The target, a DUF4019 domain-containing protein from Vogesella: MPDTFFDRANDHWQQYTLPWLAQLDAGHHAGCWHTAAASLQQAITLADWQAALQALPPRQLRQLLACQHYRQPPAAAPCWVYQCISGNDEHAHRQETLTLQQQADGSWQVAGYFVHSADEQQG

The starting design, a 68-residue minibinder: MKKYTVKIEDKNGNTAEVEAELKEELDPEAEDDLLIEGSYQFFEEIKSIEITETLPDGKEYKRIIYLN

This is the structural model for those sequences.
């Protein structure tokens, strides 16, 4: 198996990241916050999280552009950073960056979610 | 996927090394942008990143990006 790093990253993306994104796309924003890592919950209140996501339209199938593996240090715990893109000729492209952080029990939770999008209101 | 190692140095002298894989169809500017953004997830002030691509035959190509 020639690319064990990507195979691990892709399995991890599918197992932990895509289900969280499915909640986001379904509009279950409170669920996304409650299942996020403590560091995300400490950085933003549930109310502010819901308000920030209210204007974010759901996205169709995402294409993974990059996966990056960060160790401790510099991260507080092992992390995977995933960058993906969605959109097409009819809709503005949206690039999303997700950080998954390993918890003390070995589980993985979303510790960061960032979006880079042009003119999403017209899309 | 293209295989990269990124060596990050911040303005305080802290360093890290990151393993990354990027989609093959990206142009070099898009690749640099993704690696830079990834680095900023954990560093607030970055002096430089050194990007090493490792090809399937084992050859390595390096470039360095100075930031500010």
């Amino acid at each position: 198996m020639p690319d064990t790093f990507f195979d691990r990253a892709n399995d991890h993306w599918q197992q932990y990241t895509l289900p969280w994104l499915a909640q986001l796309d379904a509009g279950h924003h409170a669920g996304c916050w409650h299942t996020a890592a403590a560091s995300l919950q400490q950085a933003i209140t549930l109310a502010d999280w819901q308000a920030a996501l209210q204007a974010l339209p759901p996205r169709q199938l995402r294409q993974l552009l990059a996966c990056q593996h960060y160790r401790q240090p510099p991260a507080a715990a092992p992390c995977w950073v995933y960058q993906c893109i969605s959109g097409n000729d009819e809709h503005a492209h949206r690039q999303e960056t997700l950080t998954l952080q390993q918890q003390a029990d070995g589980s993985w939770q979303v510790a960061g979610y960032f979006v880079h999008s042009a003119d999403e209101q017209q899309g | 996927m293209k295989k990269y190692t990124v060596k990050i140095e911040d303005k305080n002298g802290n360093t890290a090394e990151v393993e990354a894989e990027l989609k093959e169809e990206l142009d070099p500017e898009a690749e640099d942008d993704l690696l830079i953004e990834g680095s900023y997830q954990f560093f607030e002030e970055i002096k430089s990143i050194e990007i090493t691509e490792t090809l399937p035959d084992g050859k390595e190509y390096k470039r360095i990006i100075y930031l500010n």

The site lay along the edge and face of a target β-sheet. The binder's second strand and the following loop made backbone hydrogen bonds to target L65, C67 and H69, beside a target helix bearing F5 and F6. The binder's helix crossed the sheet face, meeting both the hydrophobic side chains of target L65, Y70, C79 and V81 and the polar ones of Q83, T97 and H116. All structures and outcomes here were computed predictions, not laboratory measurements. Each round altered the baseline, meaning the best design so far, and was judged against it.

Round 1 made the substitution L34G in the binder's helix, and predicted affinity fell sharply. Leucine had rested against target L65 and Q83 while its backbone hydrogen-bonded to Q68 and Q83. Glycine only grazed Q83, the binder shifted, and binder E37 lost its hydrogen bonds to target Q83 and T97. The leucine probably helped seat the whole helix.

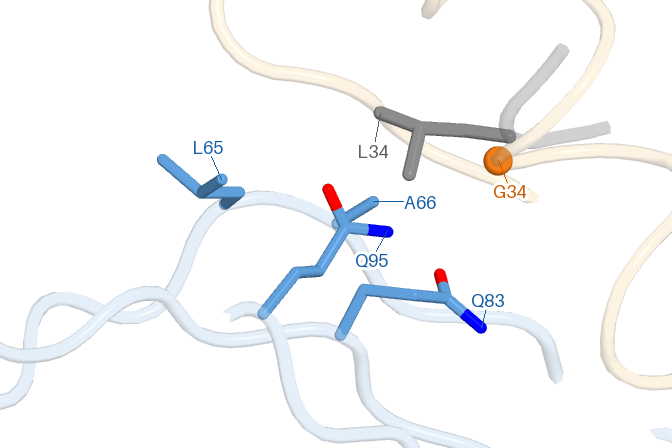
Binder L34G near target L65, A66, Q83 and Q95, with the old side chain in gray, the new in orange and target residues in blue. Dashes in these pictures mark polar contacts in a single prediction; the text goes by what most predictions agree on, which may be fewer bonds.

In round 2, the neighboring substitution L35D was predicted to be severely damaging. Leucine had only brushed target Q68, yet the aspartate variant could not be placed reliably on the target. So slight a contact did not explain the loss, although the charge may have disturbed the binder's own packing.

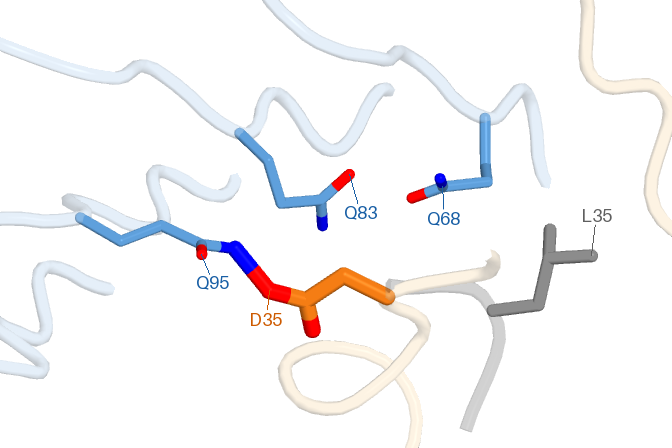
Binder L35D with target Q68, Q83 and Q95.

Round 3 combined K3R/G38A, and predicted affinity rose. In the binder's first strand, lysine had made no steady target contact, whereas arginine lightly touched target F5. In the helix, glycine's backbone hydrogen bond to target Y70 gave way to light contacts between alanine and target Q68, Y70, V81 and Q83. Binder Q41 also gained a hydrogen bond to target T99. A methyl group can fill a small hollow and steady a helix, but neither substitution was tested alone. Both entered the baseline.

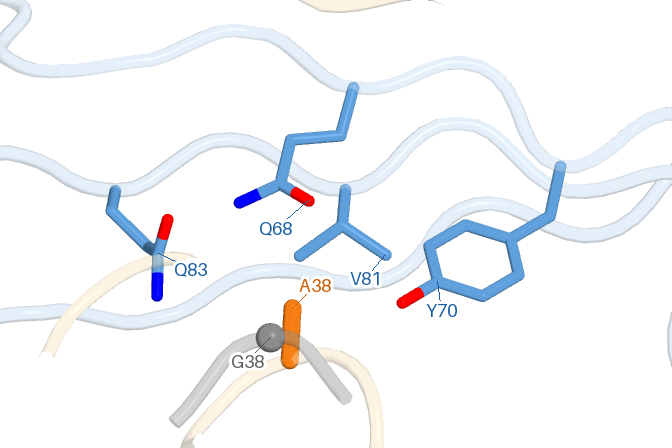
Binder G38A among target Q68, Y70, V81 and Q83.

S39A, one residue further along the helix, was predicted to be advantageous in round 4. Both serine and alanine bonded to target Y70 through the backbone, so that contact needed no hydroxyl. Nearby, binder E37, A38 and Q41 gained packing against target T97, Y70 and F114, respectively. Alanine's preference for helices may have settled this segment against the sheet, and it was carried forward.

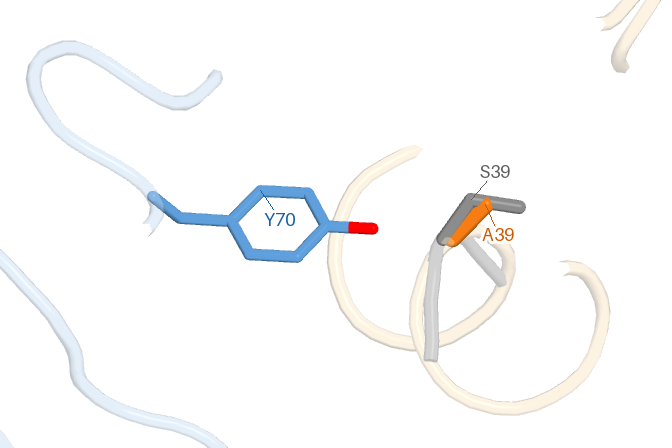
Binder S39A beside target Y70.

With F42Y at the end of the helix in round 5, predicted affinity fell. Phenylalanine had nestled among target Y70, P74, C79 and V81. Tyrosine kept Y70 and C79 and reached P73, but lost P74 and V81. Its hydroxyl probably made the ring a poorer fit for this largely nonpolar patch, and the baseline kept F42.

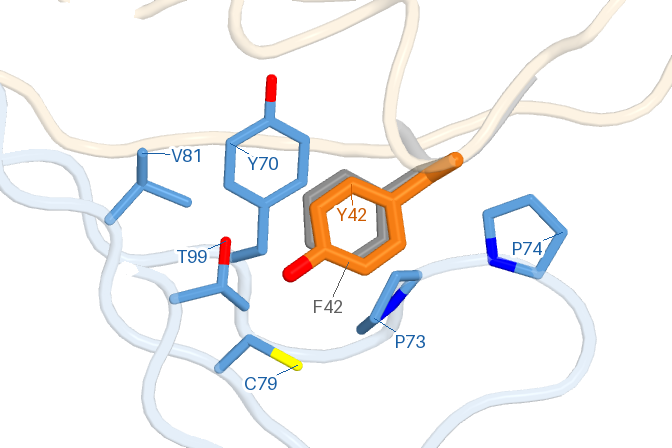
Binder F42Y with target Y70, P73, P74, C79, V81 and T99.

Round 6 tested A38Y, which was predicted to be highly damaging. Alanine had fitted against target Y70 and V81, while tyrosine left the complex without a dependable arrangement. The space between helix and sheet was apparently too shallow for an aromatic ring.

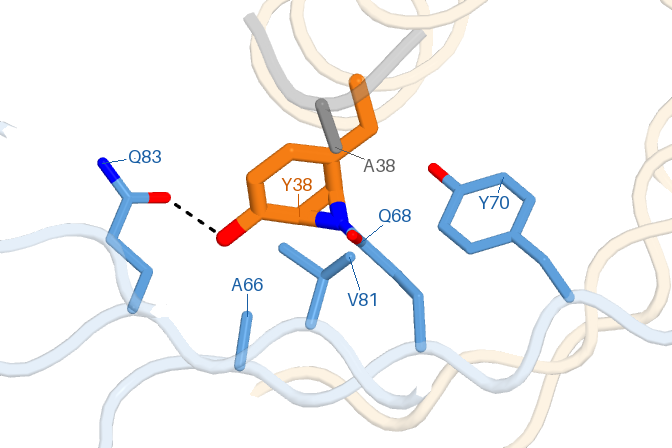
Binder A38Y with target A66, Q68, Y70, V81 and Q83.

Round 7 tried A38Q at the same position, and predicted affinity fell steeply. Glutamine kept contact with target V81 and hydrogen-bonded to Q83, but gave up Y70. Meanwhile, binder L34 lost its packing against target L65 and its backbone bond to Q83. Making room for the longer side chain seemed to cost more than the new hydrogen bond returned, and A38 stayed.

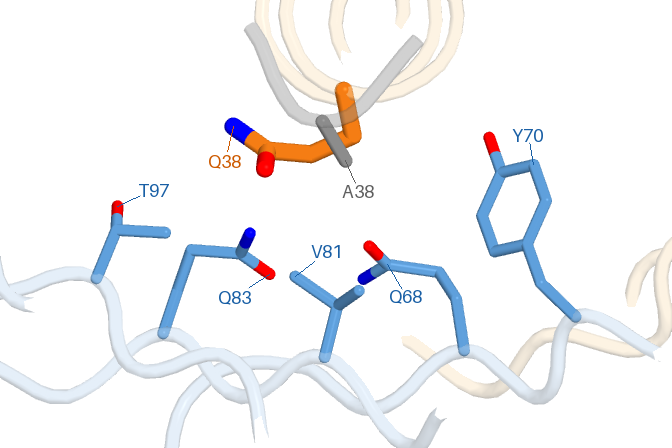
Binder A38Q with target Q68, Y70, V81, Q83 and T97.

The pair A20E/E37A was predicted to be damaging in round 8. On the binder's second strand, E20 preserved alanine's packing against target Q68 and added a hydrogen bond to it. In the helix, E37 had hydrogen-bonded to target Q83, T97 and H116, whereas A37 scarcely reached Q83. Losing that network was a plausible cause, though the two effects could not be separated.

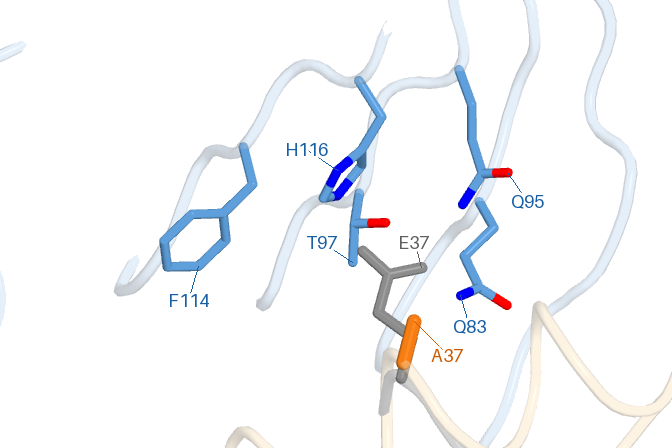
Binder E37A facing target Q83, Q95, T97, F114 and H116.

Round 9 made E37L alone, and predicted affinity fell. Leucine lay against target H116 but could not reproduce glutamate's hydrogen bonds to Q83, T97 and H116. Since the two side chains are of broadly similar size, this polar part of the sheet appeared to need a hydrogen-bonding partner more than bulk. The baseline retained E37.

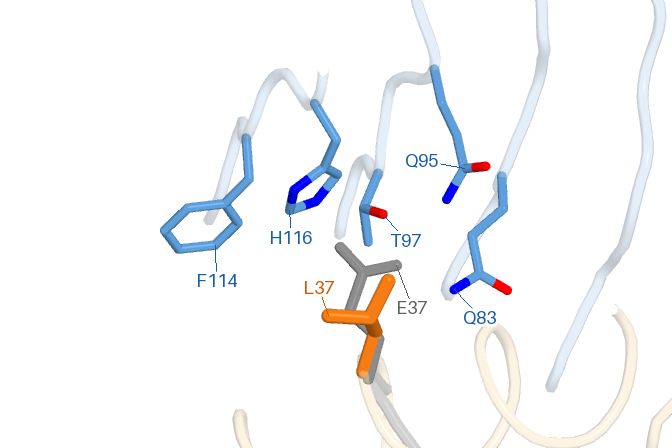
Binder E37L facing target Q83, Q95, T97, F114 and H116.

In round 10, A20W/L34I brought a large fall in predicted affinity. Tryptophan met target Q68, as alanine had, and found no new partner. Isoleucine still touched target Q83 but lacked leucine's packing against L65 and its backbone bond to Q83. Binder E37 also lost its bond to that glutamine. Branching close to the backbone may have suited position 34 poorly, although the bulky tryptophan could have contributed.

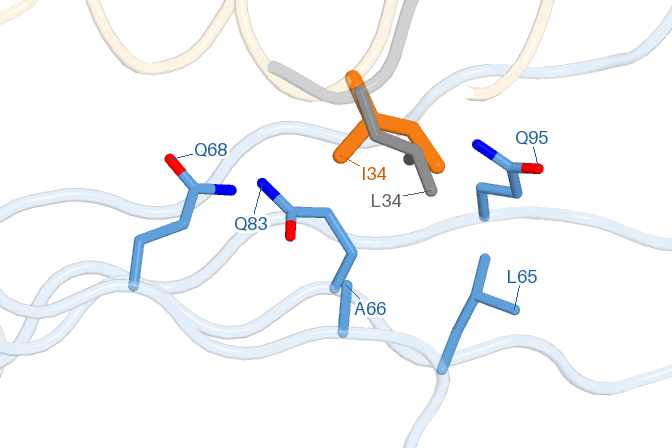
Binder L34I near target L65, A66, Q68, Q83 and Q95.

A38K, in round 11, was predicted to be strongly damaging. Where alanine had sat against target Y70 and V81, lysine yielded no trustworthy placement of the binder. Burying a charge is costly, but neutral tyrosine and glutamine had also fared badly, making size the simplest shared explanation.

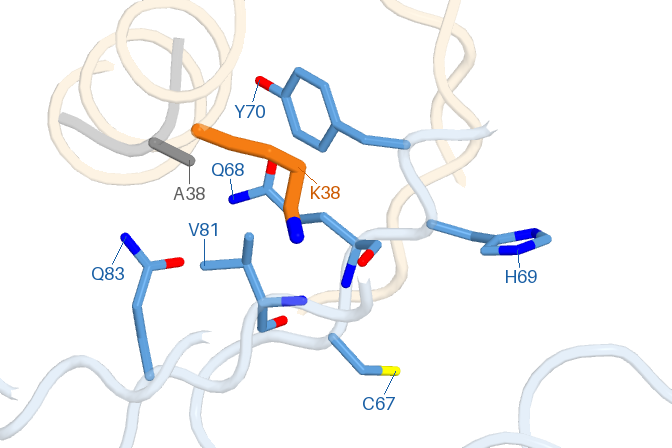
Binder A38K laid onto the earlier design's pose, with target C67, Q68, H69, Y70, V81 and Q83.

Round 12 paired K23V/A39M, and predicted affinity fell markedly. In the loop after the second strand, valine kept lysine's backbone bond and packing with target L65 and added contacts with F6 and L64, but lost the hydrogen bond to Q63. Binder M39 offered only the existing backbone bond to target Y70. Elsewhere, binder I8 parted from target Y70, and binder E37 from target T97. Either the missing polar contact or crowding by methionine might have been responsible, and neither substitution was kept.

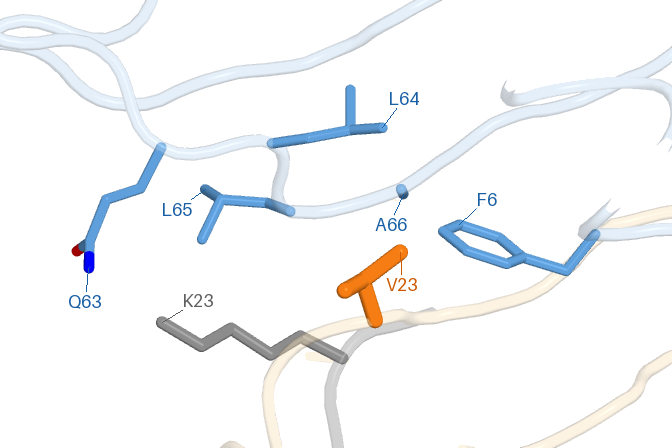
Binder K23V with target F6, Q63, L64, L65 and A66.

Round 13 introduced L34T, which was predicted to be damaging. Threonine touched target Q83 and made backbone bonds to Q68 and Q83, perhaps explaining why the penalty was milder than glycine's had been. Like glycine and isoleucine, however, it failed to pack against target L65. Leucine's reach toward that side chain thus seemed to matter.

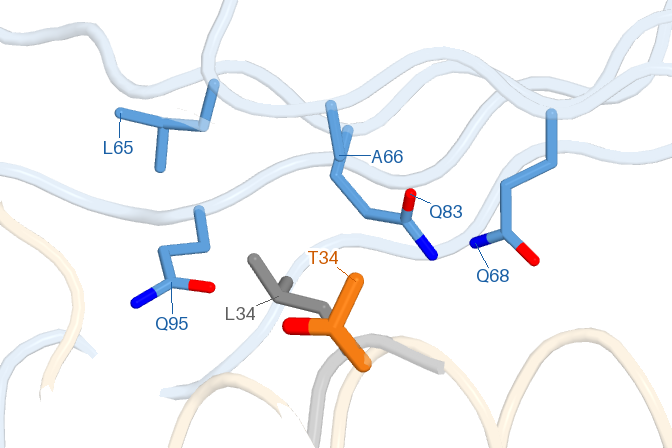
Binder L34T near target L65, A66, Q68, Q83 and Q95.

When round 14 placed V18Y in the second strand, predicted affinity fell a long way. Tyrosine kept valine's contact with target Y70 and added Q68, while binder E17 gained a backbone bond and a salt bridge to target R71. In the helix, however, binder L34 lost target L65, and binder A38 and A39 lost their hold on target Y70. The larger ring may have favored the strand's contacts at the helix's expense.

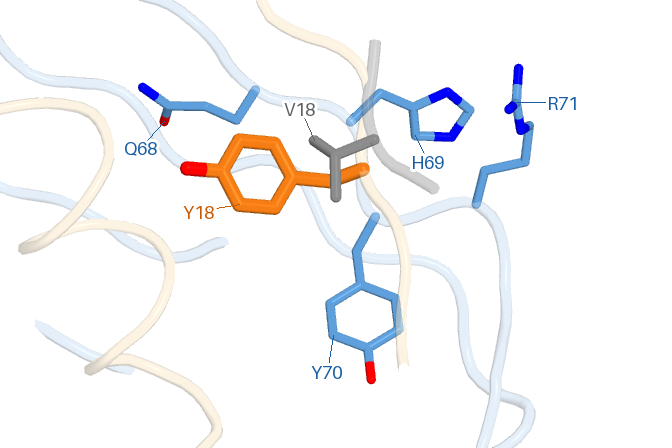
Binder V18Y alongside target Q68, H69, Y70 and R71.

Round 15 made E21M on the same strand, and predicted affinity rose. Glutamate had lain against target F5 and F6 while pairing with the backbone of C67. Methionine preserved these interactions and added packing against target A9 and C67, and binder R3 gained contact with target F6. A flexible, uncharged side chain probably suited this hydrophobic corner better than a carboxylate did. M21 joined the baseline.

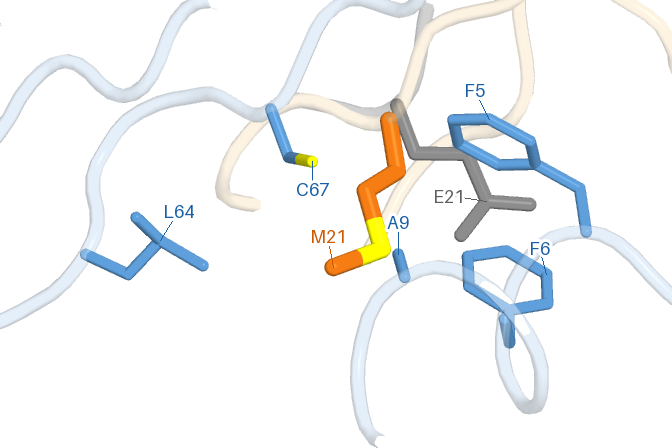
Binder E21M among target F5, F6, A9, L64 and C67.

In round 16, F42I was predicted to be very damaging. Phenylalanine had spanned target Y70, P73, C79 and V81, but isoleucine held only Y70 and C79. Hydrophobic character alone was evidently insufficient. Tyrosine had also lost target V81, suggesting that the plain phenyl ring best matched this patch.

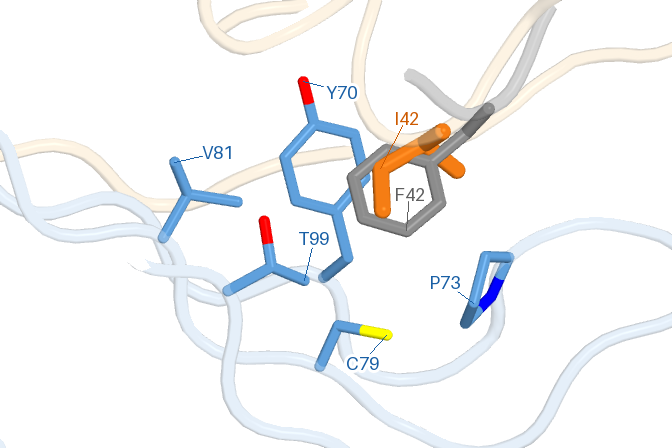
Binder F42I with target Y70, P73, C79, V81 and T99.

The best design overall carried K3R/E21M/G38A/S39A. Its interface was modelled with confidence, and its predicted affinity stood far above that of the starting design.

Its sequence: MKRYTVKIEDKNGNTAEVEAMLKEELDPEAEDDLLIEAAYQFFEEIKSIEITETLPDGKEYKRIIYLN

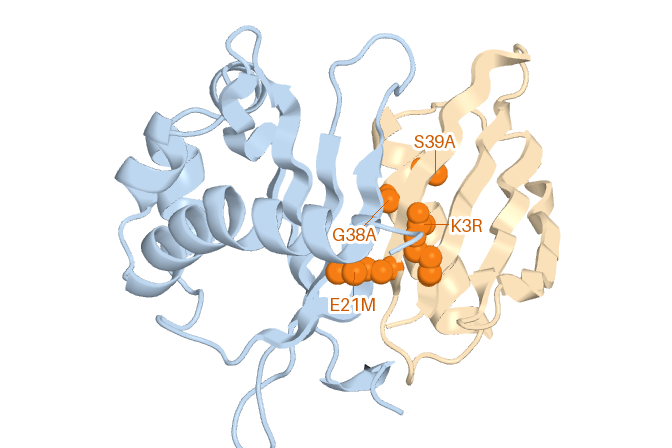
The whole final complex, with the target in pale blue, the binder in pale orange and the side chains changed by K3R/E21M/G38A/S39A as orange spheres.

Taken together, the predictions favored a binder that paired a strand with the target's sheet edge while holding a helix close to its face. Along the edge, binder positions 19, 21 and 23 supplied backbone bonds to target H69, C67 and L65. The preferred side chains were a compact valine at binder position 18 and a nonpolar methionine at 21, facing target F5, F6 and A9. Binder R3 ultimately formed a salt bridge with target D3, and binder K23 bonded to target Q63, though neither position was varied alone.

On the binder's helix, the predictions favored leucine at 34 to reach target L65, glutamate at 37 to hydrogen-bond with target Q83 and T97, and phenylalanine at 42 to cover target Y70, C79 and V81. Small, helix-forming alanines suited positions 38 and 39. The changes to avoid were long or bulky side chains at 38, a large ring at 18, aspartate at 35, a nonpolar residue at 37 and altered shapes at 34 or 42. New contacts generally brought no predicted benefit when they came with the loss of these helix anchors.